User: The target is the bacterial peptidoglycan-associated lipoprotein: MRTIKALAAMAMMLVIAACSSNQQEQAAGASTTVTPGSVADFRQNVGDRVFFDTDMSNIREDGRQTLTRQAEWLKKYTNYQITIAGHCDERGTREYNLALGERRANAAKQYLVAQGIPAQRIQTISYGKERPDPVGSDEAAWARNRRAVTELQ

The starting binder is: FLRRVRRLMDDLGRASGEEELRAIYLQLMNPIFDFREENGPDDPEAERFVKSLVRLVDSELEERRRRFQ

Where do they meet?

Model: The site comprises a target helix bearing Glu95, Tyr96, Ala99, Leu100, Glu102 and Arg103, plus loop residues Asp55 to Asn58 and Thr93. The binder faces it with its second and third helices. All structures and outcomes here are model predictions, not experimental measurements.

User: What happens to the binder with glycine in place of Asp34, glutamine in place of Asp58, valine in place of Leu61 and leucine in place of Arg65?

Model: It is predicted to bind more weakly. The salt bridges from Asp34 to target Arg103 and from Arg65 to target Glu95 disappear, and the shorter Val61 loses its hold on Glu95. Gln58 only grazes the target, offering little compensation.

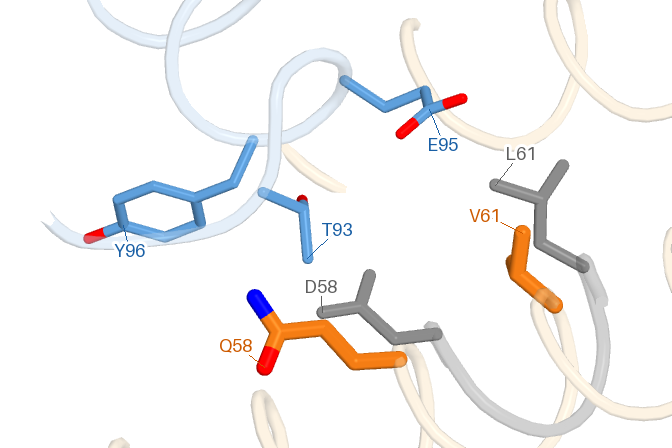
Glutamine in place of Asp58 and valine in place of Leu61 near target Thr93, Glu95 and Tyr96, with old side chains gray, new ones orange and target residues blue. In every panel, a dashed line is a polar contact in that particular model; the text counts only contacts that most of the models share.

User: What about phenylalanine in place of Leu26, tryptophan in place of Phe33, serine in place of Asp58 and isoleucine in place of Leu61?

Model: This variant comes out far behind in the prediction, with no reliable placement on the target. Phe33 nestles against target Tyr96, Ala99, Leu100 and Arg103, where tryptophan may be too bulky, though the other changes could contribute.

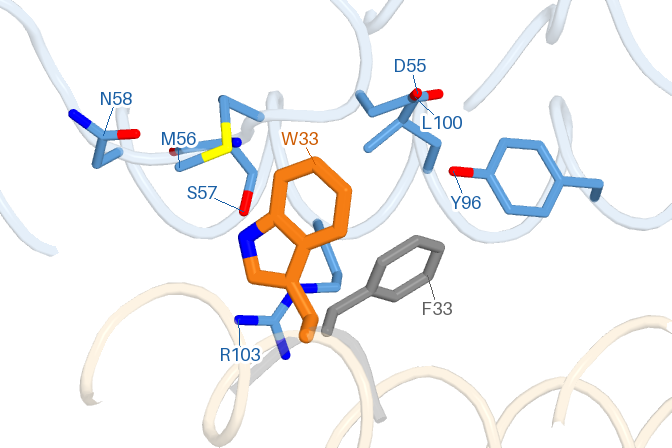
Tryptophan in place of Phe33, overlaid on the earlier pose near target Tyr96, Leu100 and Arg103.

User: And methionine in place of both Tyr25 and Arg36?

Model: The calculation strongly disfavors it, and the pose becomes uncertain. Tyr25 lies against target Glu95 and Tyr96, while Arg36 pairs with target Asp55 and hydrogen-bonds to Tyr96. Methionine supplies neither ring nor charge.

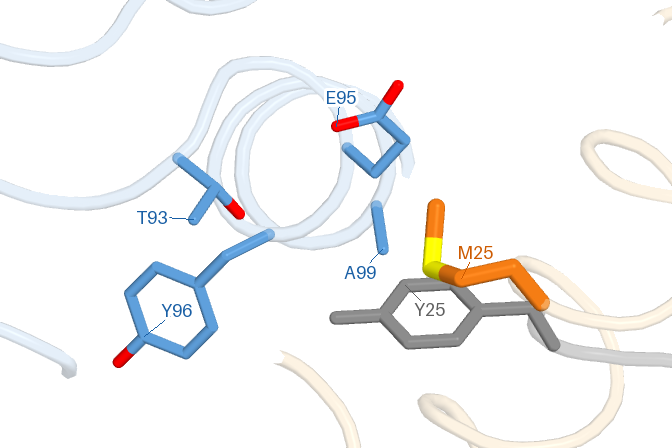
Methionine in place of Tyr25 near target Glu95 and Tyr96.

User: Suppose we put methionine in place of both Asn30 and Phe33, tryptophan in place of Asp34 and tyrosine in place of Pro41?

Model: That underperforms badly in silico, without a dependable pose. Asn30, Phe33 and Asp34 all engage target Arg103, and their replacements probably serve its charged tip poorly. Pro41, which rests on target Met56, is lost too.

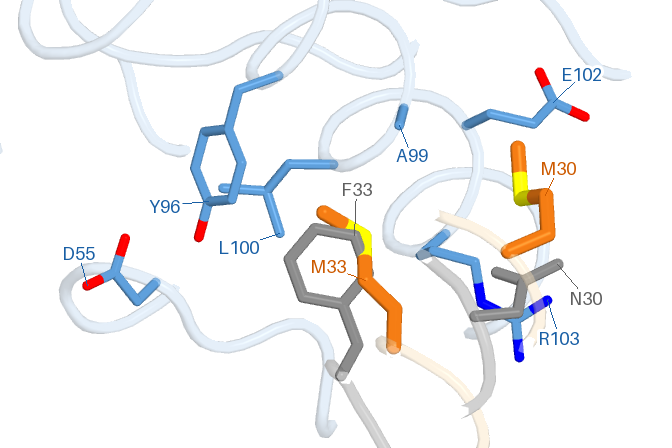
Methionine in place of Phe33 and Asn30 near target Tyr96, Ala99 and Arg103.

User: How does lysine in place of Phe33 fare, with isoleucine in place of Leu61?

Model: Predicted binding is much weaker, and no convincing complex emerges. Lysine would bring a positive charge to a largely nonpolar patch beside target Arg103. That is a plausible cause, although Ile61, replacing a contact with target Glu95, is not tested alone.

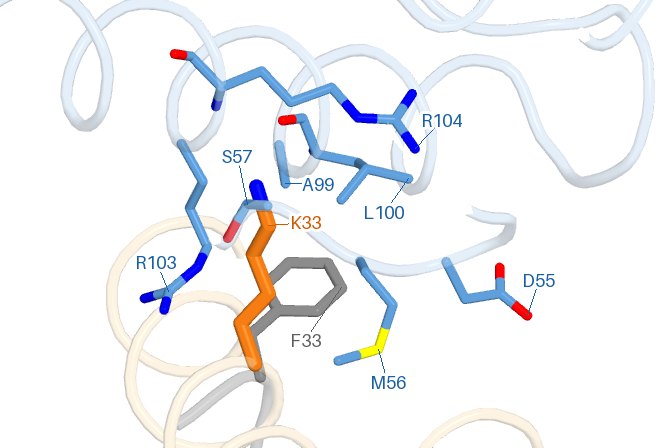
Lysine in place of Phe33, overlaid on the earlier pose near target Ala99, Leu100 and Arg103.

User: What of glutamine in place of Tyr25, valine in place of Leu26, aspartate in place of Phe33 and proline in place of Val54?

Model: The variant falls far behind in the prediction and cannot be placed reliably. Tyr25, Phe33 and Val54 all touch target Tyr96, so much of its nonpolar cover goes. Proline may also distort the binder's third helix.

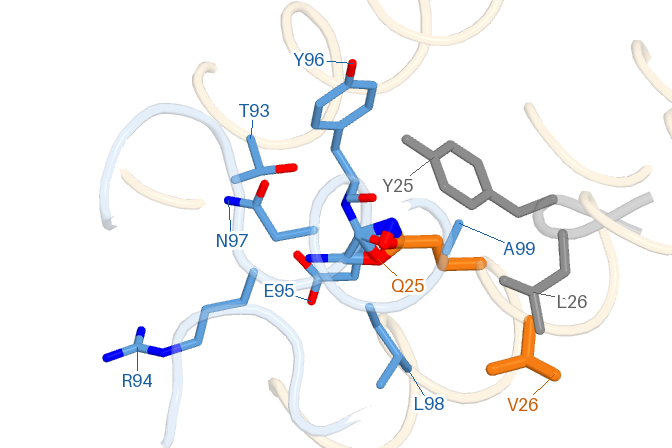
Glutamine in place of Tyr25 and valine in place of Leu26 near target Glu95, Tyr96 and Ala99.

User: And isoleucine in place of Leu26, histidine in place of Arg36, tyrosine in place of Glu37 and serine in place of Val54?

Model: It is heavily disfavored by the calculation, with its pose unresolved. Glu37 hydrogen-bonds to target Ser57 and pairs with target Arg103. Removing its charge along with that of Arg36 probably loosens the grip on the target loop.

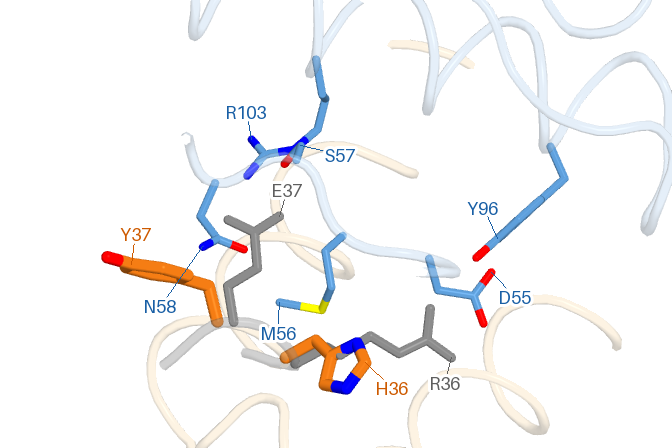
Tyrosine in place of Glu37 and histidine in place of Arg36 near target Asp55, Ser57 and Arg103.

User: What about threonine in place of Tyr25, leucine in place of Asp58, phenylalanine in place of Leu61 and valine in place of Arg65?

Model: This is predicted to bind far more weakly, with no trustworthy pose. Tyr25, Leu61 and Arg65 all meet target Glu95, so its surroundings change together and no single change can be blamed.

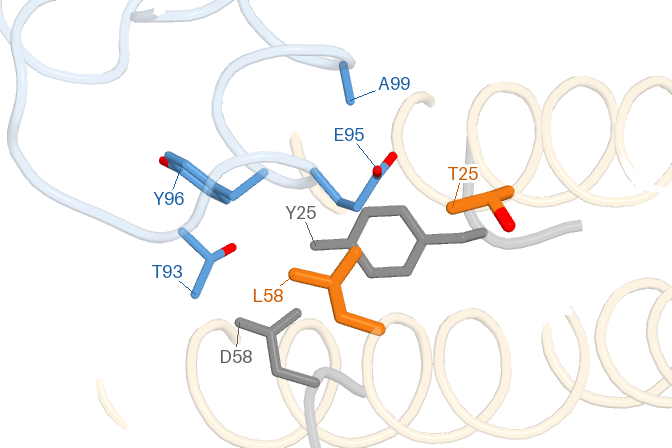
Threonine in place of Tyr25 and leucine in place of Asp58 near target Thr93, Glu95 and Tyr96.

User: And serine in place of Gly17 with lysine in place of Leu26?

Model: The variant outperforms the start in silico and becomes the current lead. Leu26 touched target Ala99, whereas Lys26 reaches target Glu102 and forms a salt bridge. Binder Arg22 also settles against target Glu95. Ser17 has no lasting target contact, so the new charge pair is the likelier explanation.

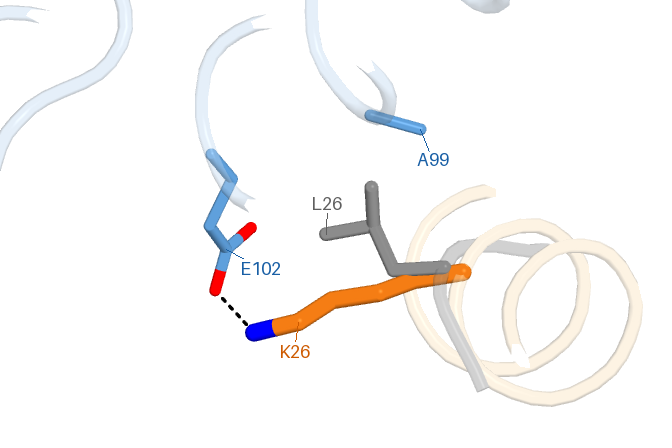
Lysine in place of Leu26 near target Ala99 and Glu102.

User: On that lead, what about leucine in place of Phe33, tyrosine in place of Asp34, glutamine in place of Glu37 and tryptophan in place of Leu61?

Model: It comes out far behind in the prediction, lacking a credible pose. Both acids that pair with target Arg103 are gone, as is the ring beside it, which plausibly leaves that arginine poorly held.

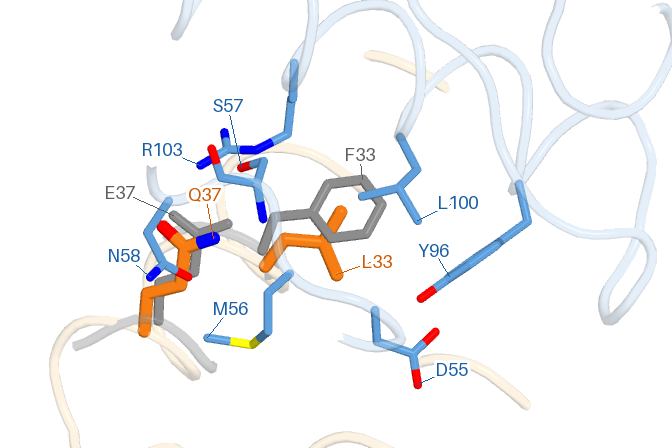
Leucine in place of Phe33 and glutamine in place of Glu37, overlaid on the earlier pose near target Ser57, Tyr96 and Arg103.

User: And arginine in place of Tyr25 with proline in place of Glu37?

Model: The calculation disfavors this sharply and finds no firm placement. In the current lead, Tyr25 also hydrogen-bonds to the backbone of target Tyr96. Proline cannot make the polar contacts of Glu37 and may bend the helix.

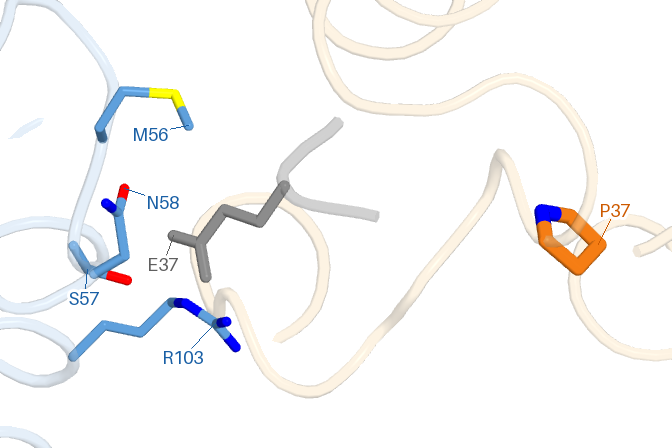
Proline in place of Glu37, overlaid on the earlier pose near target Ser57 and Arg103.

User: What about threonine in place of Glu37 and tryptophan in place of Pro41?

Model: Much weaker binding is predicted, and the pose is uncertain. Short, neutral threonine is unlikely to link target Ser57 and Arg103. Pro41 only brushes target Met56, but tryptophan might crowd it.

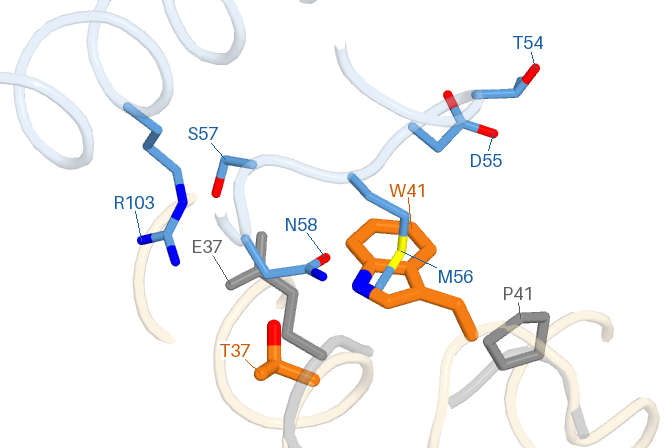
Threonine in place of Glu37 and tryptophan in place of Pro41, overlaid on the earlier pose near target Met56, Ser57 and Arg103.

User: And methionine in place of Arg22, tyrosine in place of Lys26, glutamate in place of Asp34 and aspartate in place of Glu37?

Model: This underperforms the current lead in silico. Met22 still touches target Glu95, and Asp37 keeps its bonds to target Ser57 and Arg103. However, Tyr26 trades the target Glu102 salt bridge for contact with Ala99, and Glu34 scarcely reaches Arg103, suggesting that length matters alongside charge. Binder Tyr25 and Arg36 also lose contacts with target Tyr96.

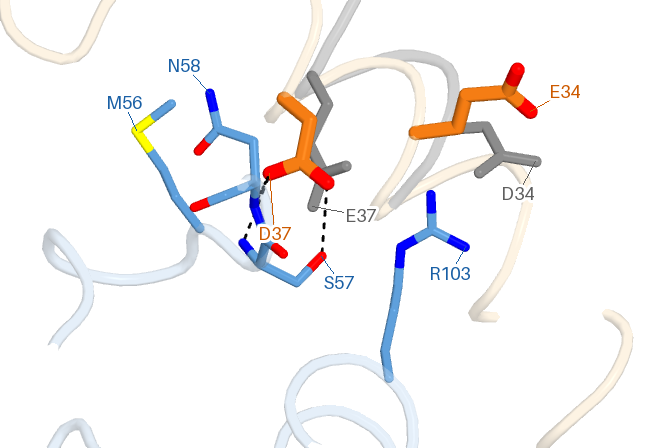
Aspartate in place of Glu37 and glutamate in place of Asp34 near target Ser57, Asn58 and Arg103.

User: What about glutamate in place of the binder's Arg55 and phenylalanine in place of Leu61?

Model: The calculation favors it, making it the current lead. Phe61 lies against target Glu95 as leucine did, perhaps with a broader surface, while Arg22 takes over the Glu95 salt bridge from Arg65. Glu55 stays off the interface, and neither change can claim sole credit. Phe61's earlier poor showing may reflect the changes accompanying it.

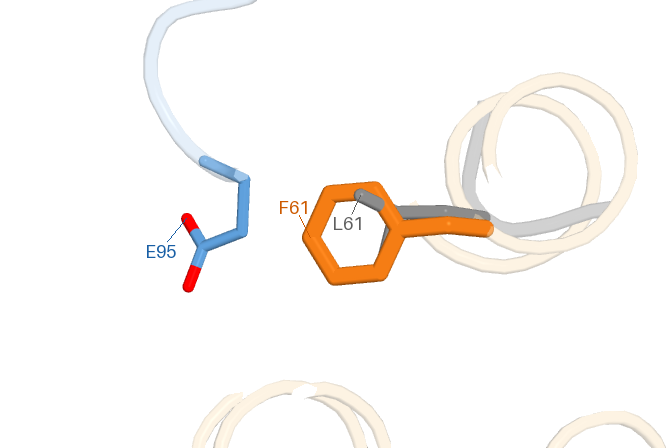
Phenylalanine in place of Leu61 beside target Glu95.

User: And glycine in place of Arg22, histidine in place of both Tyr25 and Glu37, and phenylalanine in place of Met29?

Model: The prediction puts it far behind, with no settled pose. Salt bridges to target Glu95 and Arg103 are removed, and Tyr25 and Met29, both against target Tyr96, change shape. Any of these could matter.

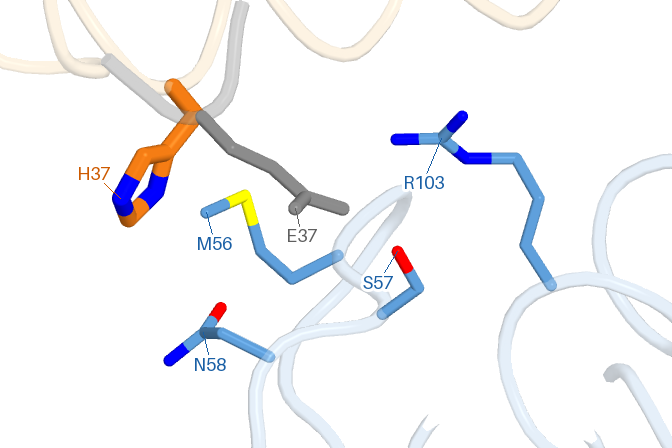
Histidine in place of Glu37 near target Met56, Ser57 and Arg103.

User: What of arginine in place of Asp11, tyrosine in place of Asn39, lysine in place of Asp42 and alanine in place of Glu60?

Model: This variant is predicted to bind more tightly and becomes the current lead. None of these positions touches the target steadily, before or after, and binder Arg36 loses contact with target Met56. The contacts do not explain the gain.

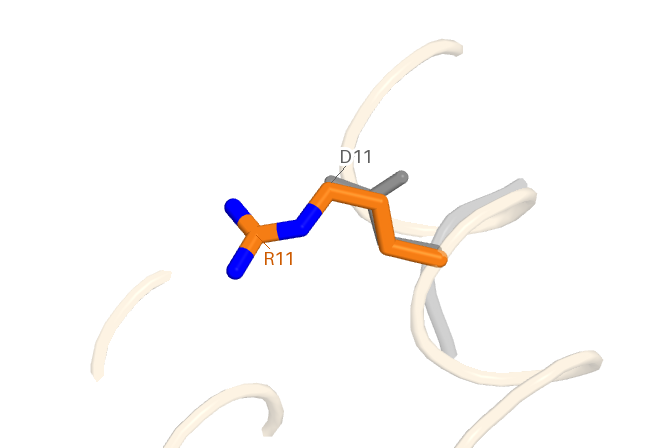
Arginine in place of Asp11, with no target residue close enough to be drawn.

User: And leucine in place of Asn30 with phenylalanine in place of Asp34?

Model: It underperforms the current lead in silico by a wide margin. Hydrogen bonds and a salt bridge to target Arg103 give way to glancing contacts, suggesting that this arginine needs polar partners here.

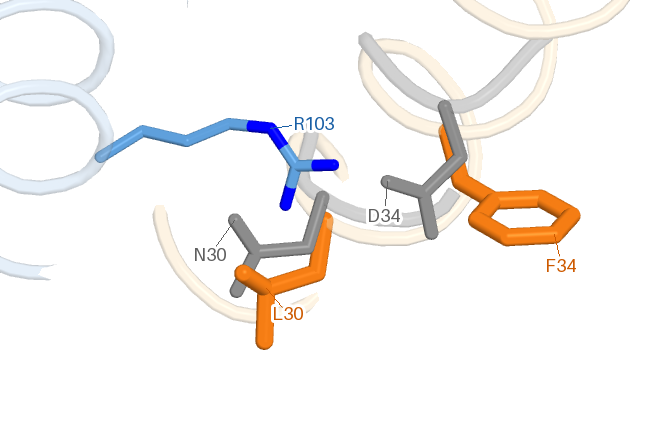
Leucine in place of Asn30 and phenylalanine in place of Asp34 near target Arg103.

User: Which design is best overall?

Model: The one carrying Arg11, Ser17, Lys26, Tyr39, Lys42, Glu55, Ala60 and Phe61. It comes out far ahead of the start in the prediction, with a confidently modelled interface: FLRRVRRLMDRLGRASSEEELRAIYKQLMNPIFDFREEYGPKDPEAERFVKSLVELVDSAFEERRRRFQ

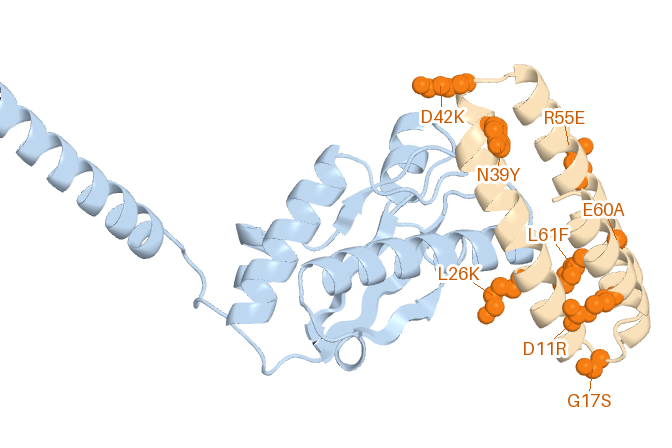
The final complex, with the target pale blue, the binder pale orange and side chains that differ from the start as orange spheres.

User: So what does this target want from a binder?

Model: The predictions favor polar partners around target Arg103: binder Asn30, Asp34 and an acid at 37 that also bonds to target Ser57. They favor positive side chains facing target acids, with Lys26 at Glu102 and Arg36 at Asp55. Binder Tyr25, Met29, Phe33 and Val54 cover target Tyr96, while Arg22 and Phe61 rest against target Glu95.

The calculations disfavor variants that replace Tyr25, Phe33 or Arg36, remove the charge at 34 or 37, or put proline within the contacting helices. Because changes always come in groups, these preferences for individual positions remain inferences.